Substitutions in a nanobody against ribosomal protein bS20

The target is small ribosomal subunit protein bS20.

Target sequence: MANSASSRKRARQAVKRNKHNSQIRAKVRTFIKKVTYALEAGNKEQAQNCFTIMQKMLDQAVNKGLIHKNQAARKKSRLNSQIKAL

Starting nanobody: EVQLVESGGGLVKPGGSLRLSCAASGFTFSDYAMAWFRQAPGKEREFVSAIDDDDFPFYARSVKGRFTISRDNAKNSLYLQMNSLRAEDTAVYYCAAGDRNSDRISVSDMDYWGQGTLVTVSS

The two are predicted to dock like this:
Amino acid sequence: MANSASSRKRARQAVKRNKHNSQIRAKVRTFIKKVTYALEAGNKEQAQNCFTIMQKMLDQAVNKGLIHKNQAARKKSRLNSQIKAL
Amino acid sequence: EVQLVESGGGLVKPGGSLRLSCAASGFTFSDYAMAWFRQAPGKEREFVSAIDDDDFPFYARSVKGRFTISRDNAKNSLYLQMNSLRAEDTAVYYCAAGDRNSDRISVSDMDYWGQGTLVTVSS
Repeated sequence: MANSASSRKRARQAVKRNKHNSQIRAKVRTFIKKVTYALEAGNKEQAQNCFTIMQKMLDQAVNKGLIHKNQAARKKSRLNSQIKAL
Repeated sequence: EVQLVESGGGLVKPGGSLRLSCAASGFTFSDYAMAWFRQAPGKEREFVSAIDDDDFPFYARSVKGRFTISRDNAKNSLYLQMNSLRAEDTAVYYCAAGDRNSDRISVSDMDYWGQGTLVTVSS
């Protein structure tokens, strides 16, 4: 018969991990959107600043296995090219 | 019924200031990115400034440092403080709203528009 204290600990840790991973994914989406908005505004400096933050968050998400490395690389390359064309 | 109602436009001398307001109703204001666009006579409507649902501001290069966008979610209101106004700022200014899930803030991506308020910068 499973130990109920051990089962409760596993449940709490799973909830904590899921919330942490959801926060990471949400931050990534947030900064991808901010880079896109800065590009649409035509503000190269703001787009570069947002891109730097997005890049760190994308790399962090790849390291944690939340985003595939090839997907992250394509997103970075596409957005960087758009910033350079400003 | 969704409504965006702009106010605060008027006649001002170069170097002067105006504060535009946009009162919103009929949707969950805090879920939307809000934006200001403007249209000068004979020109296409152009982006001025936006503020996303995370209160992060964006500015067209031509207005950065002179204009400040803000929002008050408790009052369902959007604001644009315009300082150091120039003749080229003369335009009809439009309030617009785009769903927070939209990845764009262009004219074609806004869900709702106000009627506009005229700003004239003239000696």

Every structure and outcome here reflects a prediction model's view of the interface, not a laboratory measurement.

Round 1. Does D54->M, in the binder's CDR2 loop, compromise predicted binding relative to the starting design, the first incumbent?

Result: Yes, it compromises it. D54 forms a salt bridge with target K34, which neutral methionine cannot do, and the variant has no reliable placement. The incumbent stays, as it does unless a variant beats it.

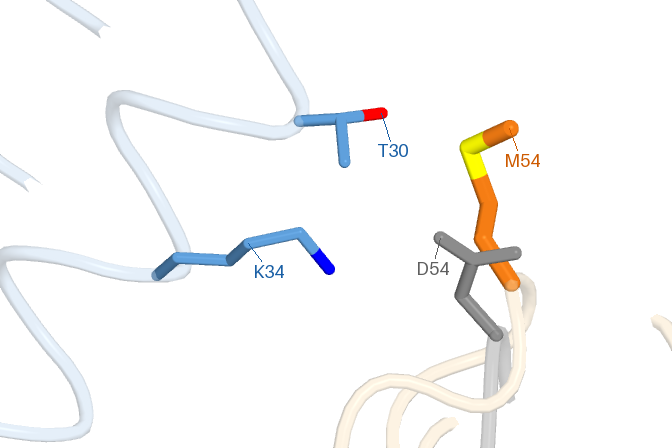
D54->M near target T30 and K34, with the old side chain gray, the new one orange and target residues blue. Only one of the repeated predictions is pictured each time, with dashes for its possible hydrogen bonds; the text counts only contacts that most of the models share.

Round 2. Is the D54->E variant predicted to bind better than, worse than, or the same as the incumbent?

Result: About the same. Glutamate is one carbon longer but keeps the negative charge and the salt bridge to target K34, suggesting that charge matters more here than length. D54 stays.

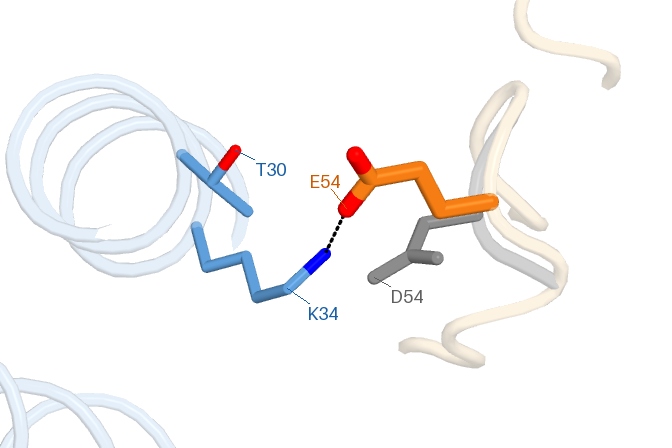
D54->E beside target T30 and K34.

Round 3. Does the D54->Y variant retain, exceed, or fall short of the incumbent's predicted binding?

Result: It falls far short. Tyrosine puts a bulky, neutral ring where a carboxylate paired with target K34. No dependable complex emerges, plausibly because added size compounds the lost charge.

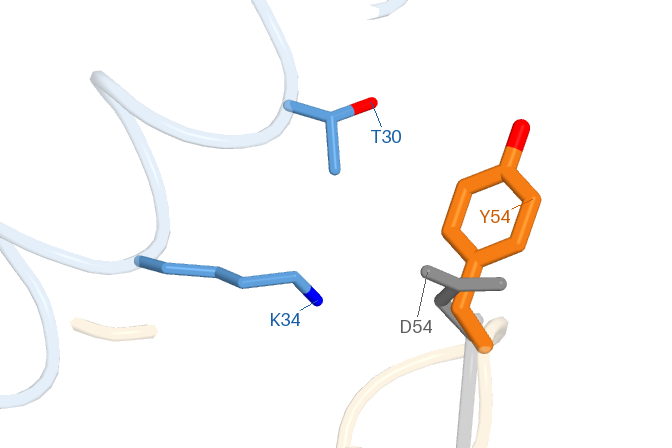
D54->Y laid onto the incumbent's pose, near target T30 and K34.

Round 4. True or false: D53->Y in CDR2, with S102->G and S106->R in CDR3, weakens predicted binding?

Result: True. In the incumbent, D53 forms a salt bridge with target K33, S102 has a backbone hydrogen bond to target Y37, and S106 grazes target E40. The variant's placement is uncertain, and no single substitution can be blamed.

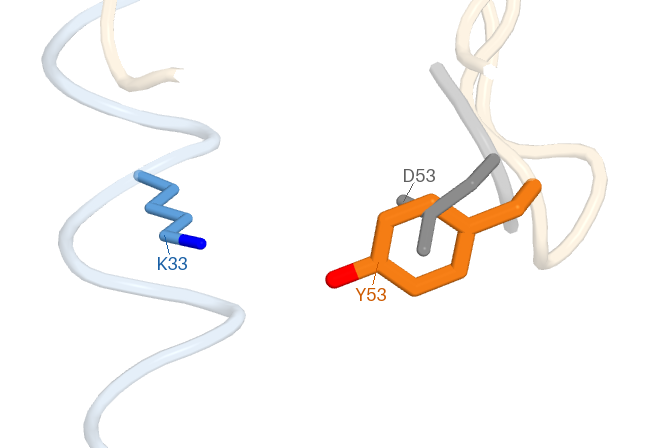
D53->Y beside target K33.

Round 5. Do F56->T in CDR2 and S102->V compromise modelled binding relative to the incumbent?

Result: Yes, they do. F56 rests against target K34 and C50, and threonine offers less surface. Branched valine might disturb the backbone bond to target Y37. Without a trustworthy complex, both explanations remain open.

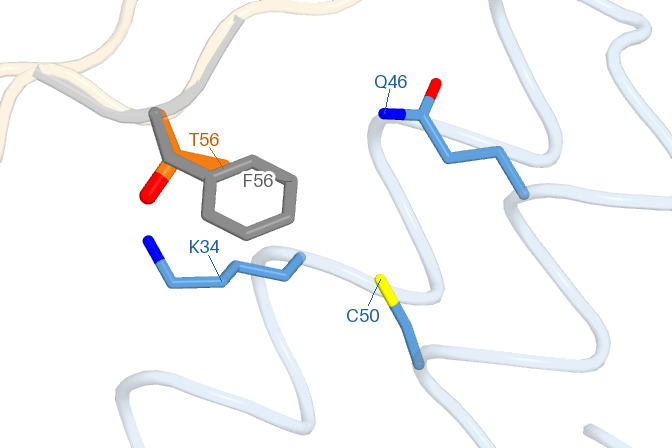
F56->T laid onto the incumbent's pose, near target K34, Q46 and C50.

Round 6. Is predicted binding better, worse, or the same with F56->P?

Result: Far worse, with no settled binding position. Proline removes the aromatic ring that lies against target K34 and C50. It also constrains the backbone, which may distort the loop carrying the binder's aspartates.

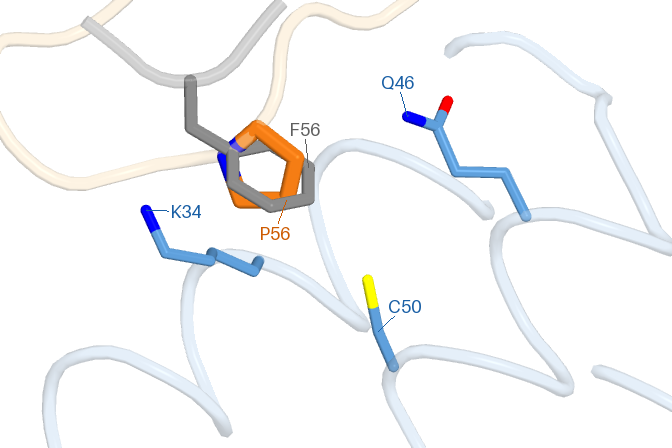
F56->P laid onto the incumbent's pose, near target K34, Q46 and C50.

Round 7. Does a variant with D53->W and F58->K, both in CDR2, retain, exceed, or fall short of the incumbent's computed binding?

Result: It falls short and cannot be placed reliably. Tryptophan removes the acidic partner of target K33, while lysine replaces a ring nestled against target K34, Y37 and A38. Either could hurt, as both make the loop less negative beside target lysines.

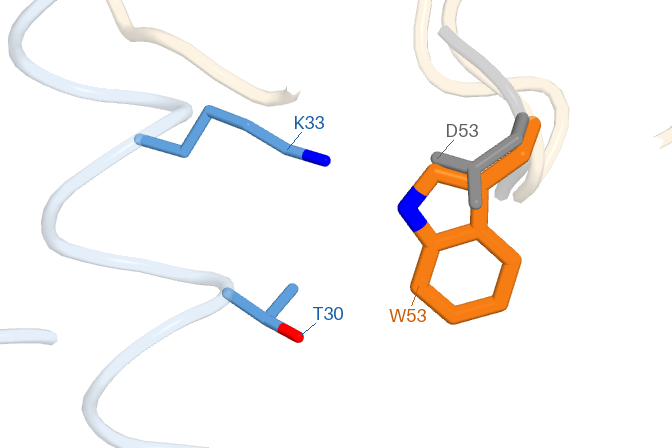
D53->W laid onto the incumbent's pose, near target T30 and K33.

Round 8. True or false: R100->E, in CDR3, makes the nanobody a weaker predicted binder?

Result: True, much weaker. R100 has a backbone hydrogen bond to target K33, while the variant finds no convincing fit. That bond does not explain the loss; reversing the charge may unsettle the binder's own acid-rich loops.

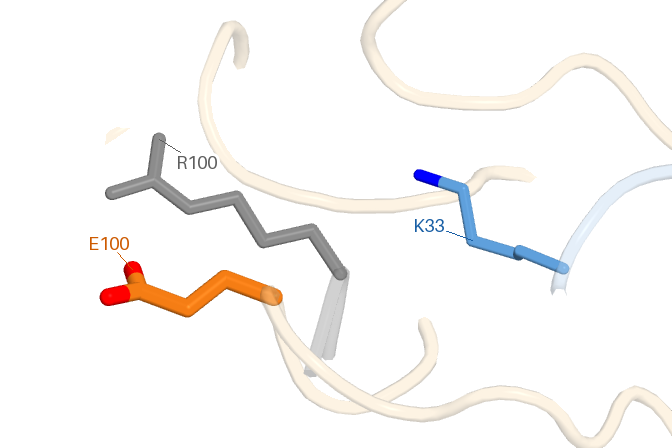
R100->E beside target K33.

Round 9. Does R100->Q compromise predicted binding relative to the incumbent?

Result: Yes, though less than glutamate does. Glutamine could in principle keep the backbone bond to target K33, yet the complex is uncertain. The order of arginine, glutamine, then glutamate suggests a preference for positive charge.

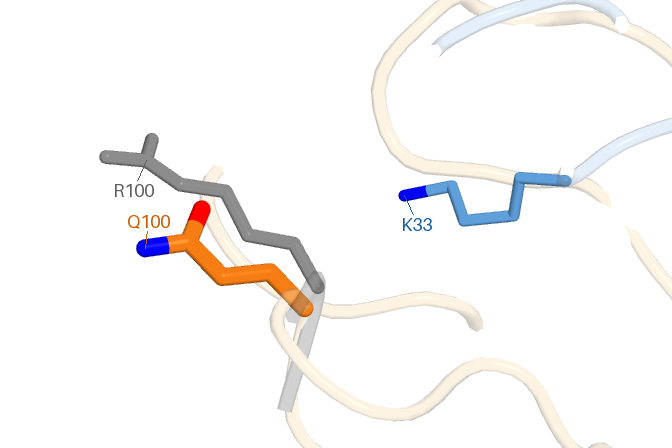
R100->Q beside target K33.

Round 10. Is modelled binding better, worse, or the same with D54->N, F56->W and S106->Y?

Result: Far worse, with no dependable placement. Asparagine lacks the charge that pairs with target K34, tryptophan enlarges the ring against target K34 and C50, and tyrosine adds bulk near target E40. The lost charge fits earlier rounds but is not isolated here.

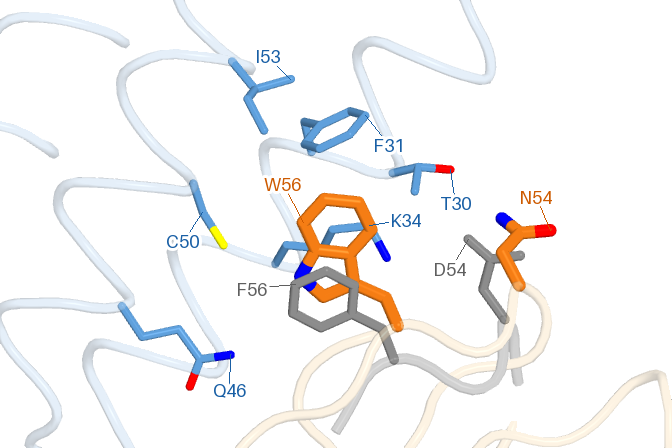
F56->W and D54->N among target residues including K34, Q46 and C50.

Round 11. Does a variant with D52->P, D54->Y and Y59->W, all in CDR2, retain, exceed, or fall short of the incumbent's predicted binding?

Result: It falls short. Both aspartates form salt bridges with target K34, D52 also touches target Y37, and Y59 has a backbone hydrogen bond to target N43. Removing the acids probably hurts, but the uncertain complex leaves unexplained why the drop is milder than for D54->Y alone.

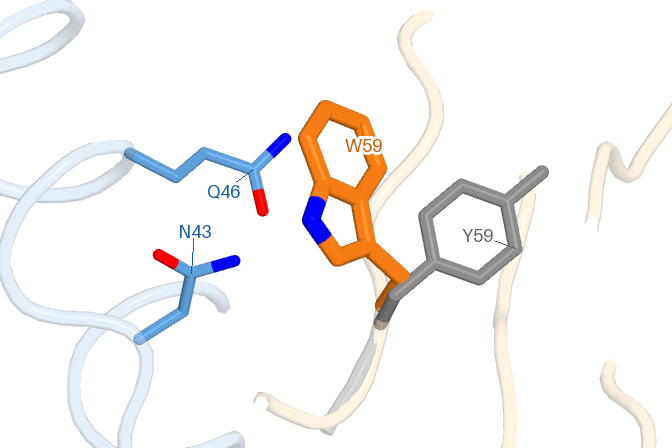
Y59->W near target N43 and Q46.

Round 12. True or false: D53->G, with I105->L in CDR3, weakens computed binding?

Result: True. Glycine gives up the salt bridge to target K33 and may loosen the loop. I105 lies against target Y37 and E40, with a backbone hydrogen bond to the latter, and leucine branches differently. The variant has no clear placement, and either substitution could be responsible.

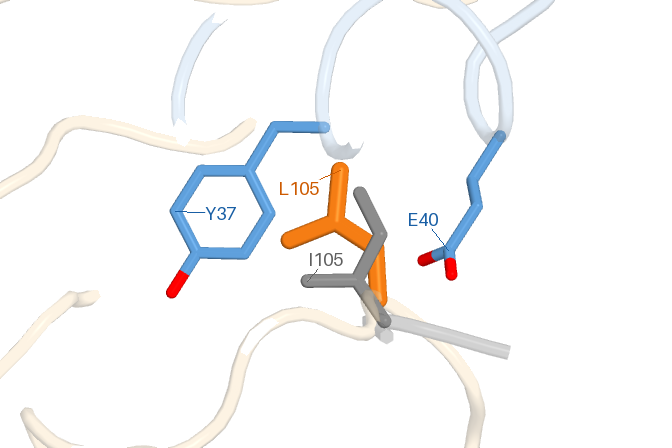
I105->L near target Y37 and E40.

Round 13. Does Y59->N compromise predicted binding relative to the incumbent?

Result: No, it roughly matches it. The backbone hydrogen bond to target N43 survives with asparagine, so the ring seems to contribute little. Y59 stays.

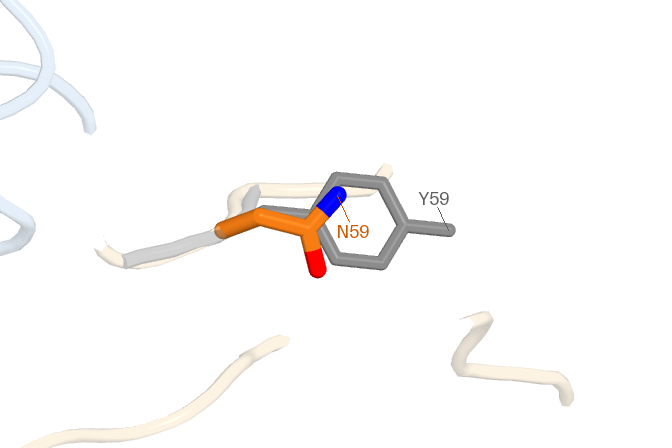
Y59->N, with no target residue near enough to draw.

Round 14. Is predicted binding better, worse, or the same with A33->L in CDR1 plus S102->R and R104->Y in CDR3?

Result: About the same, so none is kept. Binder L33 still touches target Y37, and R102 keeps the backbone bond to it. Y104 gives up arginine's salt bridge with target E40 but lies against target T36 and E40. Elsewhere, binder D52 leaves target Y37 and D53 loses its bridge to target K33. New packing may offset these losses.

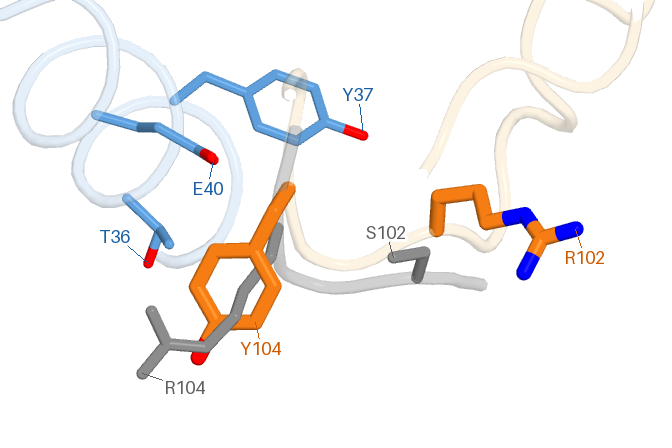
R104->Y and S102->R near target T36, Y37 and E40.

Round 15. Does the R104->H variant retain, exceed, or fall short of the incumbent's predicted binding?

Result: It far exceeds it and becomes the incumbent. Histidine stays against target E40, replacing the salt bridge with a hydrogen bond. A compact polar ring may suit this helical surface better than long, flexible arginine, though the contacts alone do not explain so large a gain.

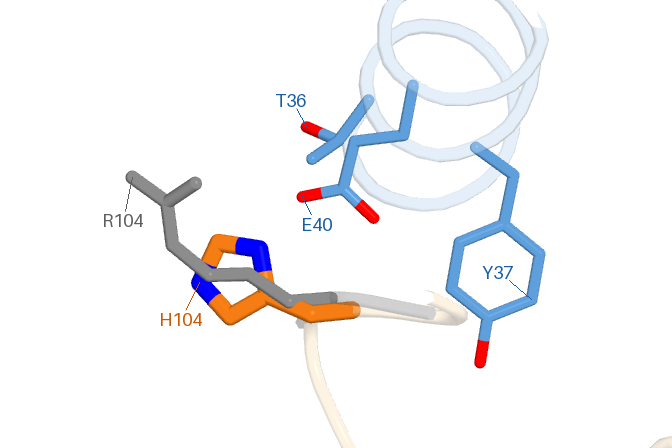
R104->H near target T36, Y37 and E40.

Round 16. True or false: F56->T and F58->Y, with D103->E in CDR3, weaken predicted binding?

Result: False, predicted binding strengthens, and all three join H104 in the incumbent. T56 trades ring packing for a hydrogen bond to target K34. Y58 keeps contact with target Y37, A38 and Q46 but not K34, and binder Y59 loses its bond to target N43. Where D103 only brushes the target, the longer E103 reaches target I32 and T36 and forms a salt bridge with target K75. That reach may help, but credit cannot be divided. T56 also appears in the losing variant of round 5, so context seems to matter.

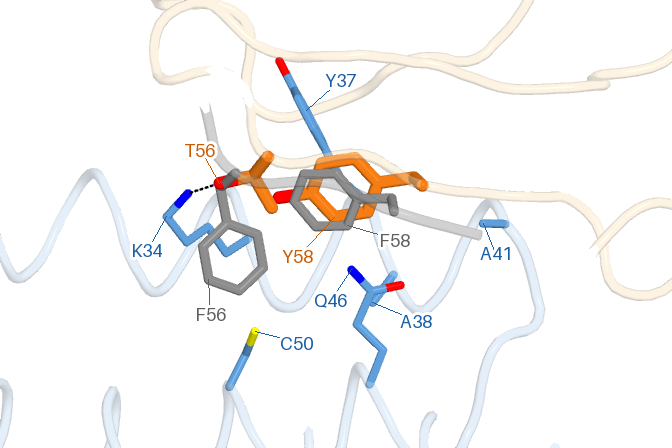
F58->Y and F56->T among target residues including K34, Y37, A38 and Q46.

Round 17. Does D54->L, with N101->D in CDR3, compromise modelled binding relative to the incumbent?

Result: Yes, severely, leaving no credible complex. Leucine cannot keep the salt bridge to target K34, whereas N101 only skims target R29. Earlier rounds point to D54->L, although the added CDR3 charge may contribute.

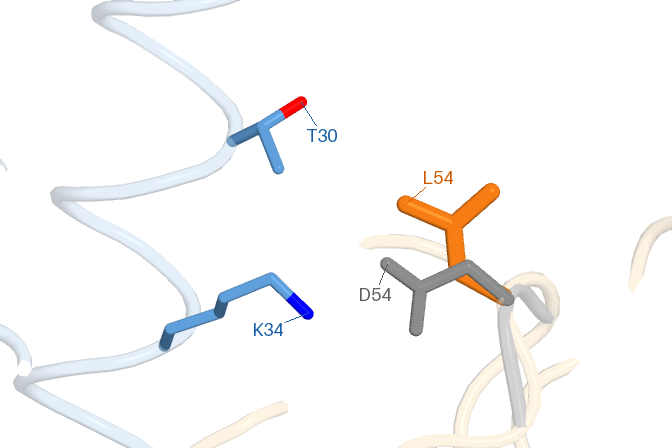
D54->L laid onto the incumbent's pose, near target T30 and K34.

Round 18. Is predicted binding better, worse, or the same with D53->W alone?

Result: Far worse. Tryptophan settles against target K33 and Y37, but the salt bridge to K33 disappears and binder E103 loses touch with target I32. Round 14 loses that bridge at no net cost, so the ring's bulk may matter alongside the missing charge.

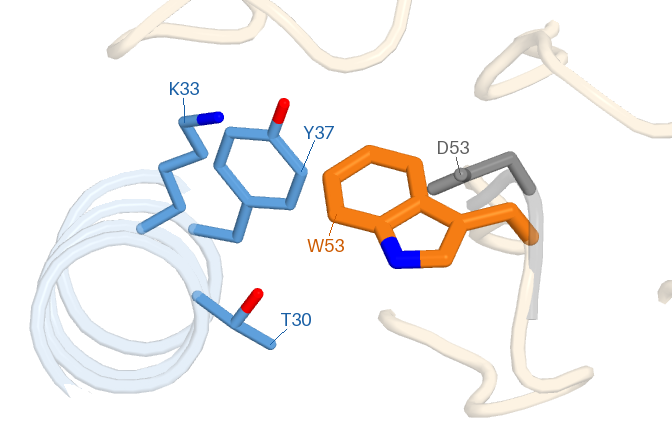
D53->W near target T30, K33 and Y37.

Round 19. Does a variant with G98->A and R100->K, both in CDR3, retain, exceed, or fall short of the incumbent's predicted binding?

Result: It exceeds it, and both are kept. Binder position 98 has no lasting target contact either way, and K100 preserves the positive charge and the backbone bond to target K33. Elsewhere, binder F47 and I105 gain packing against target E40, and binder R61 gains a hydrogen bond between its backbone and that of target A41. H104 loses its bond and packing with target E40, and I105 its backbone bond there. A shift in CDR3 may reseat the binder, but neither substitution is tested alone.

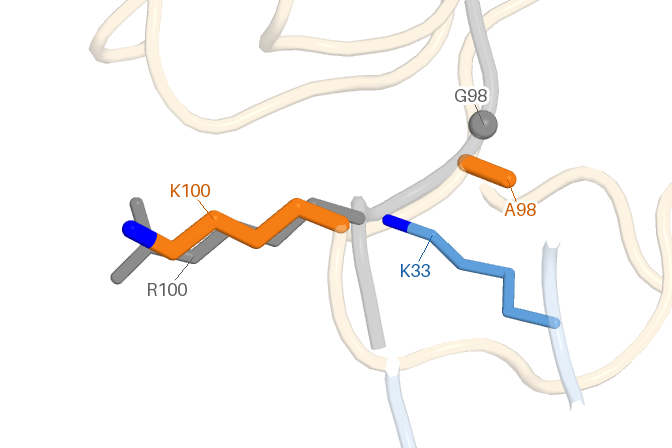
R100->K and G98->A, with target K33.

The best design is that of round 19, carrying F56->T, F58->Y, G98->A, R100->K, D103->E and R104->H. It is predicted to bind far better than the start, with a confidently modelled interface.

Final sequence: EVQLVESGGGLVKPGGSLRLSCAASGFTFSDYAMAWFRQAPGKEREFVSAIDDDDTPYYARSVKGRFTISRDNAKNSLYLQMNSLRAEDTAVYYCAAADKNSEHISVSDMDYWGQGTLVTVSS

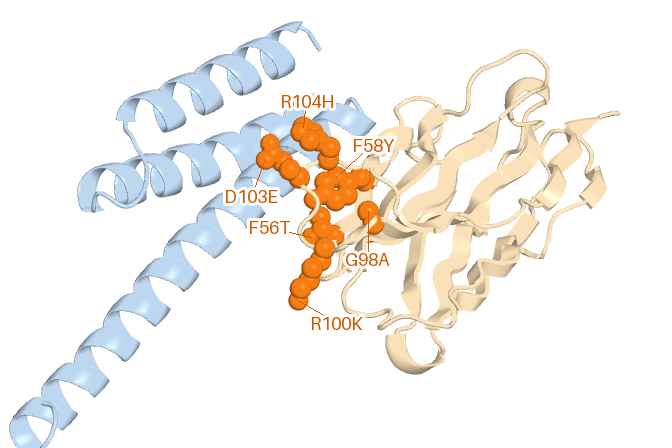
The final complex, with the target pale blue, the binder pale orange and side chains that differ from the start as orange spheres.

The predictions favor an acidic CDR2 facing the target's lysines: binder D52 and D54 pair with target K34, and D53 with target K33. Glutamate also serves at 54. They favor an aromatic ring at binder position 58, against target Y37, A38 and Q46, and the hydrophobic I105 and framework F47 around target E40. In CDR3 they favor a positive side chain at 100 and histidine at 104, the clearest single gain, which ends up against target T36. Binder E103, reaching target K75, and T56, bonding to target K34, are favored as part of a group. Backbone bonds from binder P57, R61 and S102 complete the interface.

The predictions argue against neutral replacements for binder D53 or D54, especially large rings, against proline at 56, and against removing or reversing the charge at 100.